Mutating a minibinder against a fungal winged helix protein

The target was a winged helix DNA-binding domain-containing protein from Mycosphaerellaceae, possibly just one domain of it.

Target sequence: MSAASTNAQRLGIAQSTLQSANSTLTPRPTSSGIPATLQPLPPQHQVPHDPIIDIIPHPRLRFNVLRAIAAQQIDAAAISRDLRASGAMENLQGQWQRGGLVVWSSPEQLASWELSAAFVLKWSFLLQGCEDFLQATNAWRSRRGERLFPQSINSTR

Starting design: MTFEEIRKQINPEFLELVKEHPEEYKELFEELLEKLEEAGDEDDKFMIAYAKFMIKVIEKIMQ

Modelled complex:
């Protein structure tokens, strides 16, 4: 079962809905079983969007994406395409995947996720306040001896 | 290409981050570009053009 399908089950999102390009997340009273990283935010119930956004275990990134869609600052189809790209899961041969998110282990845990280079470089303005996601990403890249993404936190001092 | 045309194509907040770390971001874009060209996927043409453009922007920043 894919990372997206696993997280969708935790959120009560039907697999057929997960294939939809445009829906709102139905509020559910059973949120007590949902990990903190996946707890829905109000825009997820209010802004029509691709449900692939709902399954990302990072509230701030989900908020930034939905805010940008609602303000018409980004093309919703373009970010949906990139989030759904095969790079959300590394294939069995470990081949580089274009522009998505990669999941290495437990999909509800942020530390299991890695932002692809294409995603970081294309959508970097959506990563405002997502320093912990970049840290998780750099941890995976460091294990492979890959170049790390600089963060601006030290430059403001 | 003019400086104003460059600004219209990229987010200003990202440009500021690139200006803080120009060598590192140039190498990241060069690495991305190499992988995209090796794959040869028609769907990557926009990303290839963007990476090439950003490398030129960064080279100008570093000069």
């Amino acid at each position: 079962m894919s990372a997206a399908s696993t997280n969708a089950q935790r959120l009560g999102i039907a697999q057929s809905t997960l294939q939809s390009a445009n829906s709102t997340l139905t509020p559910r009273p059973t949120s007590s079983g949902i990990p903190a990283t996946l707890q829905p935010l109000p825009p997820q119930h209010q802004v029509p969007h691709d449900p692939i956004i709902d399954i990302i275990p990072h509230p701030r990134l989900r908020f930034n994406v939905l805010r940008a869609i609602a303000a018409q600052q980004i093309d919703a189809a373009a970010i949906s395409r990139d989030l759904r790209a095969s790079g959300a899961m590394e294939n069995l041969q470990g081949q580089w995947q274009r522009g998505g998110l990669v999941v290495w282990s437990s999909p509800e845990q942020l530390a299991s996720w890695e932002l692809s280079a294409a995603f970081v470089l294309k959508w970097s303005f959506l990563l405002q306040g997502c320093e912990d996601f970049l840290q998780a990403t750099n941890a995976w890249r460091s294990r492979r001896g890959e170049r790390l993404f600089p963060q601006s936190i030290n430059s403001t001092r | 290409m003019t400086f104003e045309e460059i600004r219209k194509q990229i987010n200003p907040e990202f440009l500021e981050l690139v200006k803080e770390h120009p060598e590192e971001y140039k190498e990241l874009f060069e690495e991305l570009l190499e992988k995209l060209e090796e794959a040869g996927d028609e769907d990557d043409k926009f990303m290839i053009a963007y990476a090439k453009f950003m490398i030129k922007v960064i080279e100008k920043i570093m000069q």

All structures and binding effects here came from computational prediction, not from bench experiments.

The starting design had 63 residues, so any residue numbered higher belongs to the target. Its third helix ran along the target's Trp96, Ala118, Leu121, Phe149 and Pro150, with Glu27 and Glu31 forming salt bridges to Arg147 and Arg141. The binder's Asn11 and Phe14 met the target's Phe125 and Ser124, while Asp41 and Asp44 paired with the target's Arg98. From the fourth helix, Met47 and Tyr50 reached the stretch from Ala118 to Lys122. This was the first working design, and each new design was built from and compared with the working design of the moment.

1. L17W+D43H. Leu17, in the second helix, grazed the target's Gln151, and Asp43, in the fourth, grazed Arg98. Predicted affinity was compromised, and both mutations were dropped. Trp17 only brushed Ser124 and His43 only brushed Arg81, so the larger rings found no real packing. Either could have caused the loss.

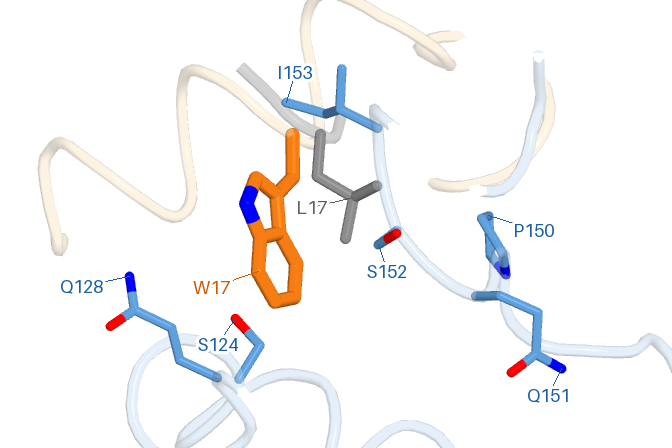
L17W near the target's Ser124, Gln151 and Ile153, with the old side chain gray, the new one orange and target residues blue. Only one of the repeated predictions is pictured each time, with dashes for its possible hydrogen bonds; the text goes by what most predictions agree on, which may be fewer bonds.

2. E20Q. Glu20, in the second helix, had no consistent contact with the target. Swapping in glutamine was predicted to leave an about equally good binder, so the working design stood. Gln20 lay against Ile153, but neither that contact nor removing the charge seemed to matter much.

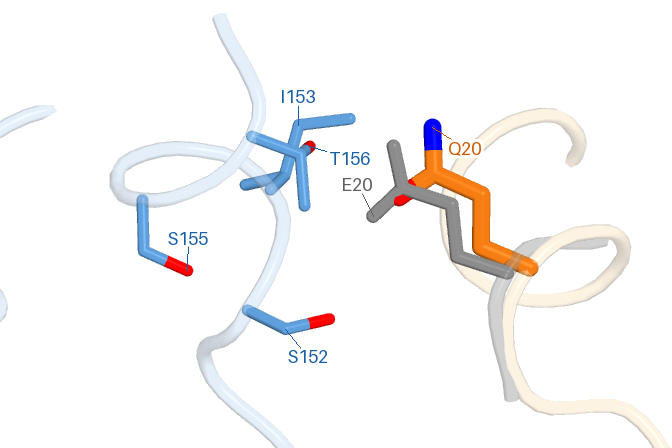
E20Q beside the target's Ser152, Ile153 and Ser155.

3. L17K+E20A+E27D+L36K. Leu17 skimmed Gln151 and Glu20 had no regular partner, while in the third helix Glu27 paired with Arg147 and Leu36 rested on Trp96. Where these mutations were made, modelled affinity slipped badly, and none was kept. The binder could not be placed reliably, so there were no new contacts to read. Trading two leucines for charged lysines may have cost nonpolar packing.

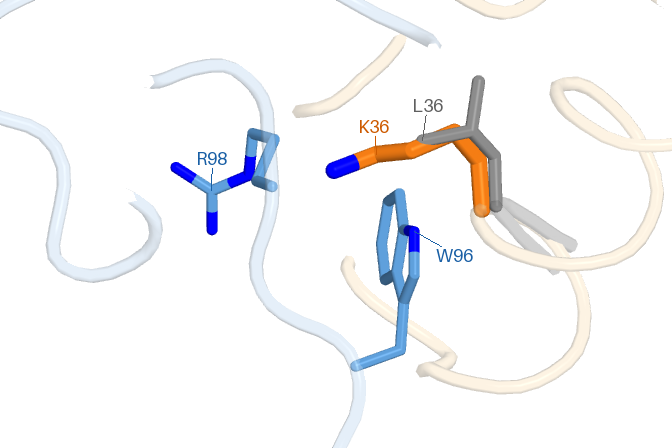
L36K near the target's Trp96 and Arg98, with the variant overlaid on the earlier pose.

4. E13L. Glu13, in the second helix, lightly touched the target's Phe125 and Gln128. After this mutation, the binder showed predicted parity with the working design, which stayed in place. Leu13 merely grazed Gln128, and Leu32 lost its contact with Trp96. A nonpolar side chain probably gains little unless it actually settles against something.

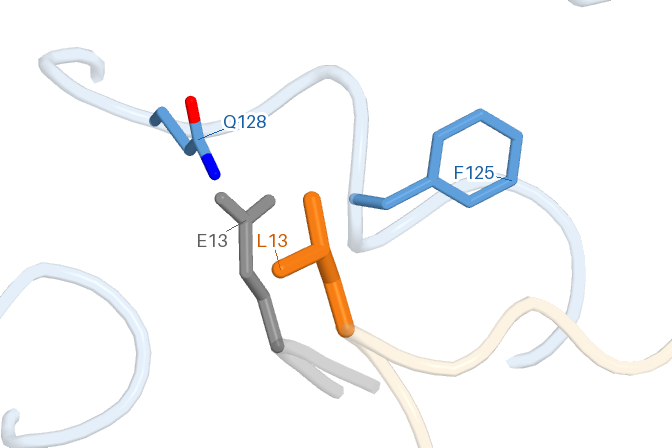
E13L next to the target's Phe125 and Gln128.

5. E27D+F29Y+L32R+K35Q. All four sat in the third helix, with Glu27 on the target's Arg147, Phe29 on Leu121, Leu32 among Trp96, Ala118 and Leu121, and Lys35 on Trp96. With these mutations, computed affinity fell steeply, and the design was discarded. No dependable binding pose emerged. Putting arginine's charge into a nonpolar patch was a plausible cause, though it was not tested alone.

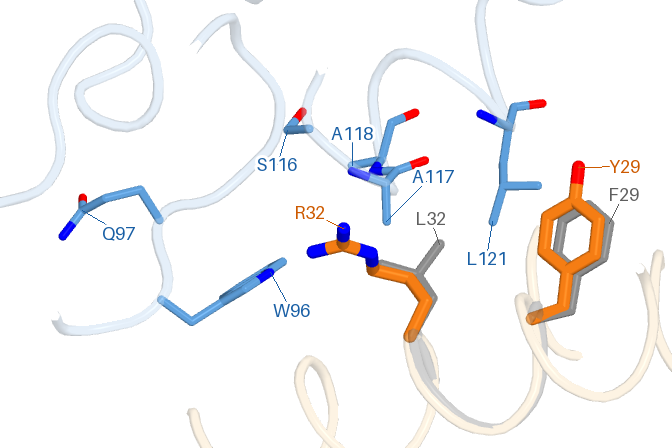
L32R and F29Y by the target's Trp96, Ala118 and Leu121, with the variant superposed on the earlier pose.

6. L28E+L36M. Leu28, in the third helix, lay against the target's Arg147 and Phe149, and Leu36 against Trp96. Predicted affinity was severely compromised, and the working design stood. Again the pose was uncertain. Methionine is a mild replacement for leucine, so the likelier problem was a carboxylate pressed against Phe149, even with arginines nearby.

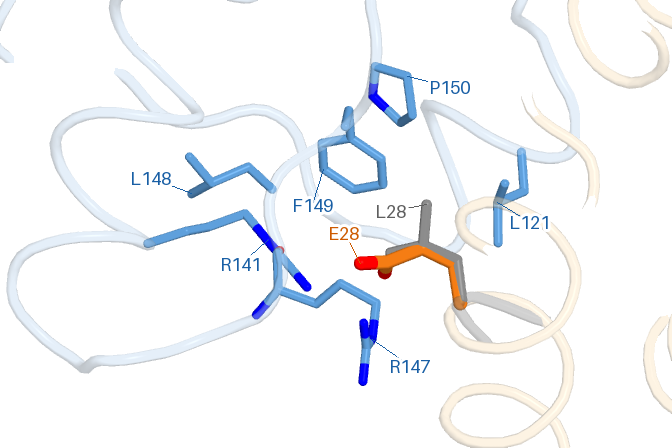
L28E among the target's Leu121, Arg147 and Phe149, with the variant overlaid on the earlier pose.

7. E13L+L17I. Glu13 skimmed the target's Phe125 and Gln128, and Leu17 skimmed Gln151. Swapping in this pair gave a stronger predicted binder, which became the working design. Leu13 now sat on Phe125, and Ile17 nestled against Ser124, Phe125 and Ile153. Glu31 gained a hydrogen bond to the Arg147 backbone, although Leu32, Leu36 and Met47 lost some packing. Since E13L alone had been neutral, the gain probably came from Ile17 or from both residues covering Phe125 together.

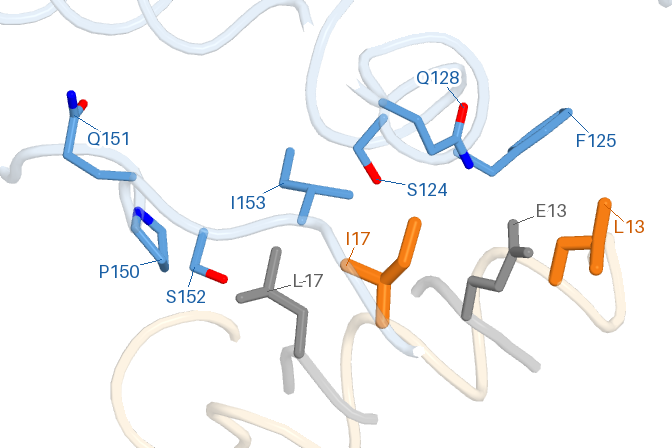
L17I and E13L around the target's Ser124, Phe125 and Ile153.

8. N11F+L13W+F14W+D44W. Asn11, in a loop, and Leu13 both touched the target's Phe125, Phe14 touched Leu121 and Ser124, and Asp44 paired with Arg98. Where these aromatics went in, predicted affinity slipped, so they were not kept. Phe11 and Trp13 stayed on Phe125, Trp13 also reached Leu127 and Gln128, and Trp14 hydrogen-bonded to Ser124. However, Trp44 touched Arg98 without a salt bridge, and Ile17 came off Ser124 and Phe125. The added bulk may have displaced better contacts than it made.

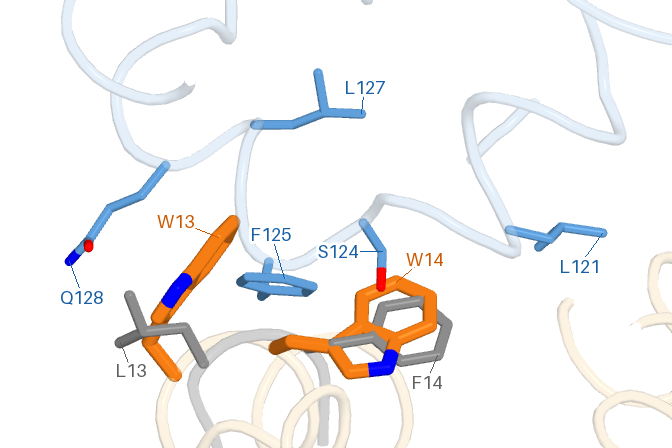
F14W and L13W near the target's Ser124, Phe125 and Gln128, with the old binder overlaid on the new pose.

9. L32Y. Leu32 now lay against the target's Ala117 and Leu121. After this mutation, the binder showed a predicted gain in affinity and became the working design. Tyr32 kept those neighbours and extended to Trp96 and Ala118, so its ring probably covered this nonpolar patch more fully. Elsewhere, Tyr25 gained a hydrogen bond to Ser124 and His21 one to the Ser152 backbone, while Phe14, Ile17 and Leu28 gave up some packing.

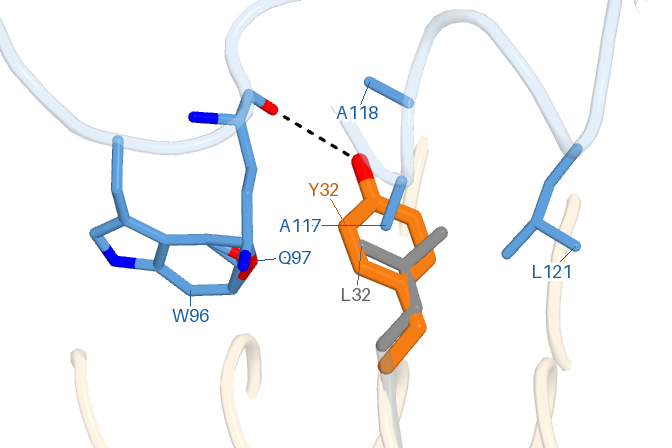
L32Y against the target's Trp96, Ala117, Ala118 and Leu121.

10. E24G+L36F. Glu24, in the third helix, touched the target's Pro150, and Leu36 was back on Trp96. With these mutations, modelled affinity fell sharply, and neither was kept. Gly24 lost touch with the target, Phe36 stayed on Trp96, and Tyr32 came away from Ala117. Glycine may have loosened the helix, or Phe36 may have crowded Tyr32.

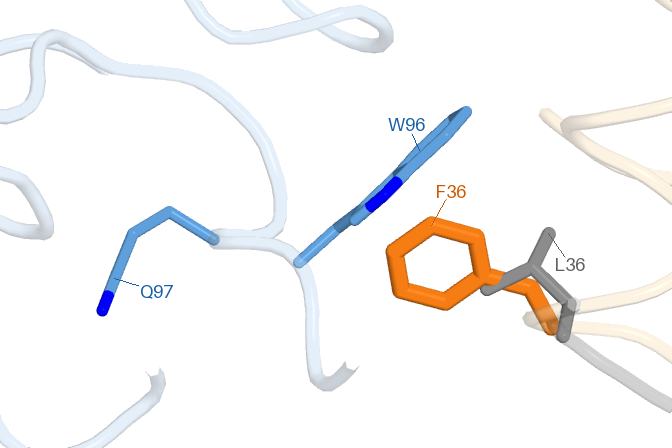
L36F beside the target's Trp96 and Gln97.

11. F14L+L28V. Phe14 touched the target's Leu121 and Phe125, and Leu28 touched Arg147 and Phe149. Predicted affinity was heavily compromised, and the working design stood. Leu14 retained only Leu121, Val28 met Leu121 and Phe149 but not Arg147, and Tyr25 lost its hydrogen bond to Ser124. Shrinking both side chains probably left the interface underfilled, and valine also suits a helix less well.

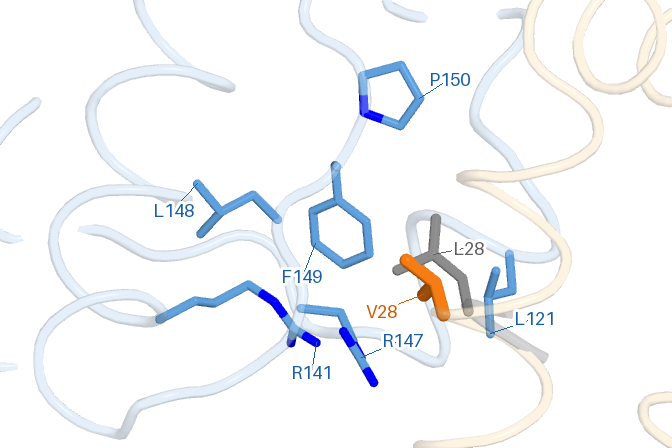
L28V near the target's Leu121, Arg147 and Phe149.

12. Q9E+N11H+E20Q+Y32L. Gln9, in the first helix, grazed the target's Lys122, and Asn11 touched Phe125 and hydrogen-bonded to the Gln73 backbone. Glu20 lay on Ser155, and Tyr32 spanned the patch from Trp96 to Leu121. Swapping in all four gave a stronger predicted binder and a new working design. Glu9 formed salt bridges with Arg81 and Lys122, despite the like charge of Asp82 nearby. His11 kept the asparagine's contacts, Gln20 just brushed Asn154, and Leu32 drew back to Ala117 and Leu121, while Phe14 and Leu28 gained packing. The salt bridges were the most plausible benefit, but Q9E was not isolated, and the gain did not show that leucine beat tyrosine at position 32.

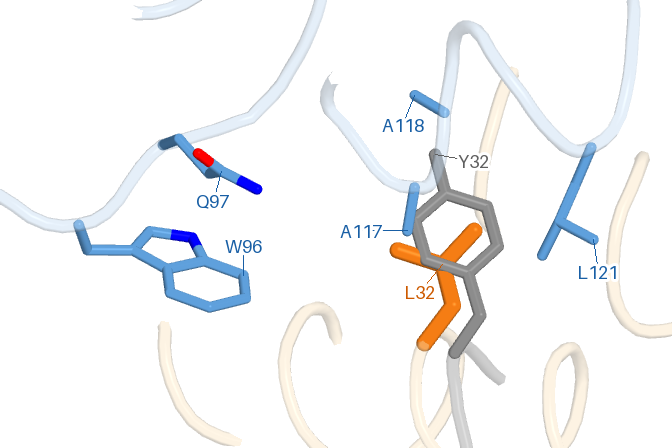
Y32L by the target's Trp96, Ala117 and Leu121.

13. F14L+E27D. Phe14 now contacted the target's Leu121, Lys122, Ser124 and Phe125, and Glu27 paired with Arg147. Where these mutations were made, predicted affinity was roughly preserved, and the working design was unchanged. Leu14 kept all but Ser124, and the shorter Asp27 still made the salt bridge. This hinted that L28V had been the bigger problem in design 11, although the background differed. Tyr50 lost its hydrogen bond to the Leu121 backbone, perhaps offset by new packing from Leu13, Ile17 and Gln20.

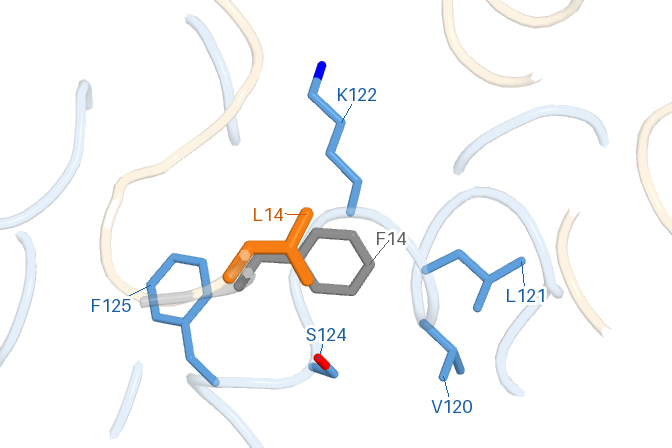
F14L among the target's Leu121, Lys122, Ser124 and Phe125.

14. E9G+H11Y+E24D+Y25Q. Glu9 bridged the target's Arg81 and Lys122, His11 met Gln73 and Phe125, Glu24 grazed Pro150, and Tyr25 lay on Leu121 and Pro150. After these mutations, the binder showed a large predicted loss against the working design and was set aside. It had no trustworthy pose. Removing both the Glu9 charge and the Tyr25 ring could account for that, but their shares were unknown.

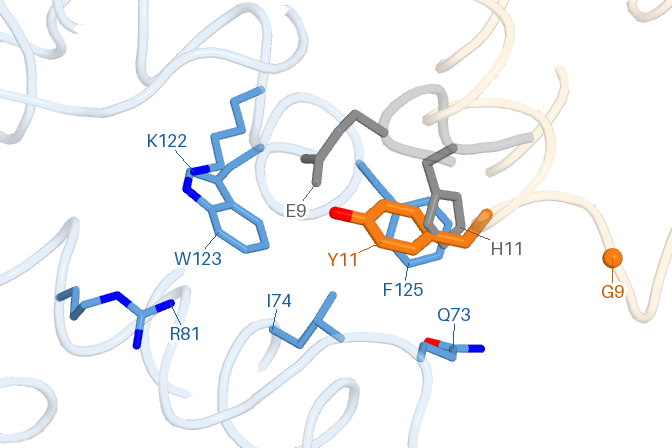
H11Y and E9G near the target's Gln73, Arg81, Lys122 and Phe125.

15. H21R+Y50F. His21, in a loop, had no lasting target contact, and Tyr50 hydrogen-bonded to the backbone of the target's Leu121. With this pair, computed affinity fell a long way, and the working design stood. Arg21 reached Pro150, but Phe50 only skimmed Leu121, and Phe14 lost Lys122. The missing tyrosine hydroxyl was the natural suspect.

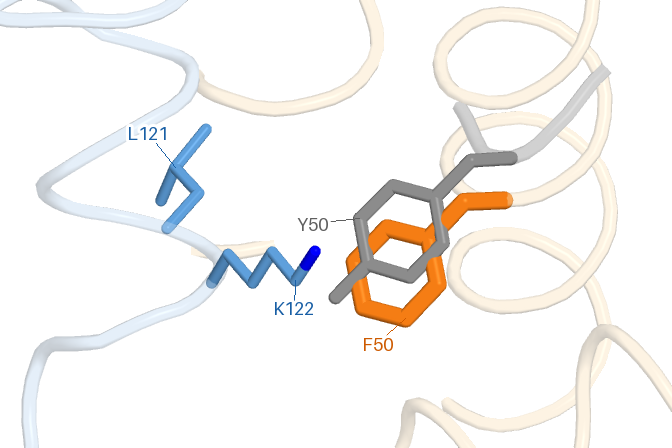
Y50F beside the target's Leu121 and Lys122.

16. Y50F. This removed only the hydroxyl through which Tyr50 bonded to the target's Leu121 backbone. Predicted affinity was badly compromised, and tyrosine stayed. Phe50 again made only glancing contact, and Glu9 lost its salt bridge to Arg81 and its packing against Lys122. So Y50F alone sufficed for a large loss. Since design 13 had tolerated losing the bond with tyrosine still present, the hydroxyl may also have helped seat the surrounding residues.

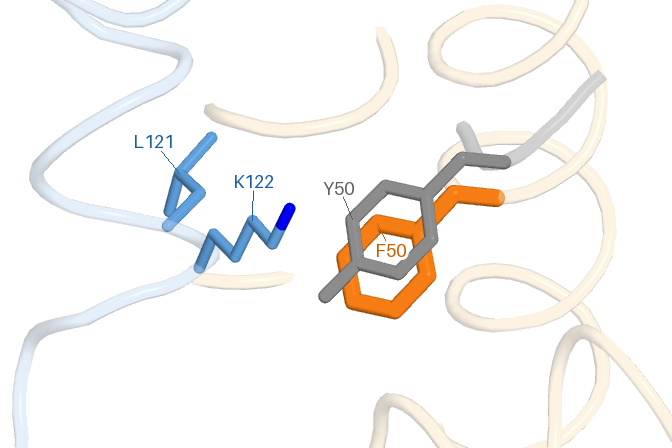
Y50F as a single mutation, with the target's Leu121 and Lys122.

17. I10V+H11N+L13G+Q20E. Ile10, in a loop, had no regular target partner, His11 met Gln73 and Phe125, Leu13 sat on Phe125, and Gln20 brushed Asn154. Swapping in these four left a much weaker predicted binder, which was not kept. Val10, Gly13 and Glu20 made no consistent contacts, Asn11 kept Phe125 but not the Gln73 hydrogen bond, and Glu9 lost Arg81. Asn11 and Glu20 had both been tolerated earlier, so suspicion fell mostly on Gly13, which removed packing and may have weakened the helix.

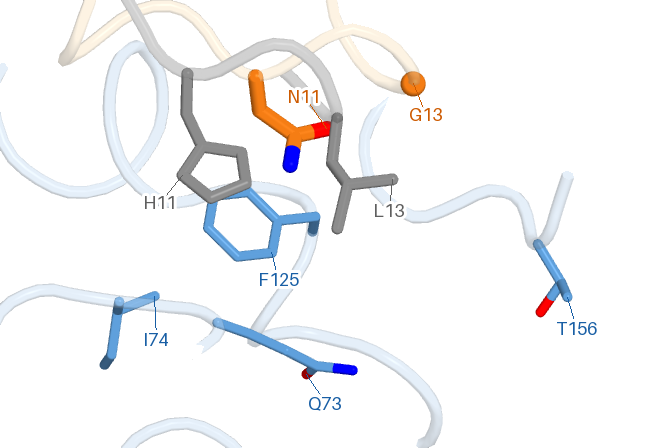
H11N and L13G near the target's Gln73, Ile74 and Phe125.

The best overall was design 12, which carried Q9E+N11H+E13L+L17I+E20Q relative to the start. It was predicted to bind far better than the starting design, with a confidently modelled interface.

Final design: MTFEEIRKEIHPLFLEIVKQHPEEYKELFEELLEKLEEAGDEDDKFMIAYAKFMIKVIEKIMQ

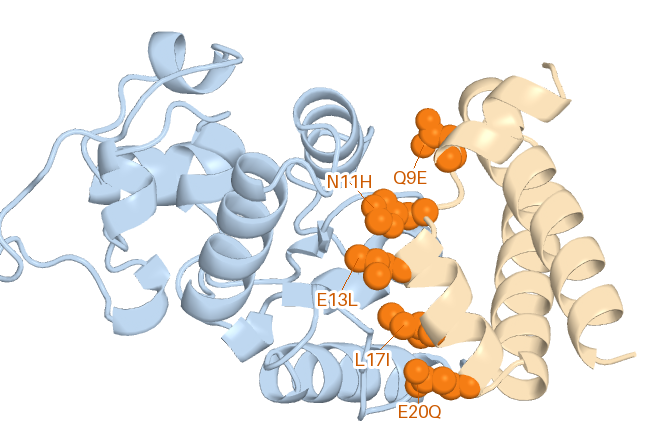
The whole final complex, with the target pale blue, the binder pale orange and side chains that differ from the start as orange spheres.

The predictions favored nonpolar cover over the target's Leu121 and Phe125. On the binder, that meant Leu13, Ile17 and phenylalanine or leucine at 14 around Phe125, with Tyr25, Leu28 and Phe29 around Leu121. Position 32 accepted leucine or tyrosine, and tyrosine was better in the only direct comparison. The clearest single requirement was Tyr50, with its hydroxyl facing the target's Leu121 backbone.

Around that core, the favored designs matched the target's positive charges with acids: Glu9 for Arg81 and Lys122, glutamate or aspartate at 27 for Arg147, Glu31 for Arg141, and Asp41 and Asp44 for Arg98. Histidine at 11 supplied a hydrogen bond to the target's Gln73 backbone, and position 20 took glutamate or glutamine about equally well.

The predictions argued against phenylalanine at 50. On the weaker evidence of combined mutations, they also disfavored charges at 17, 28, 32 and 36, valine at 28, glycine at 9, 13 and 24, and crowding tryptophans around the target's Phe125.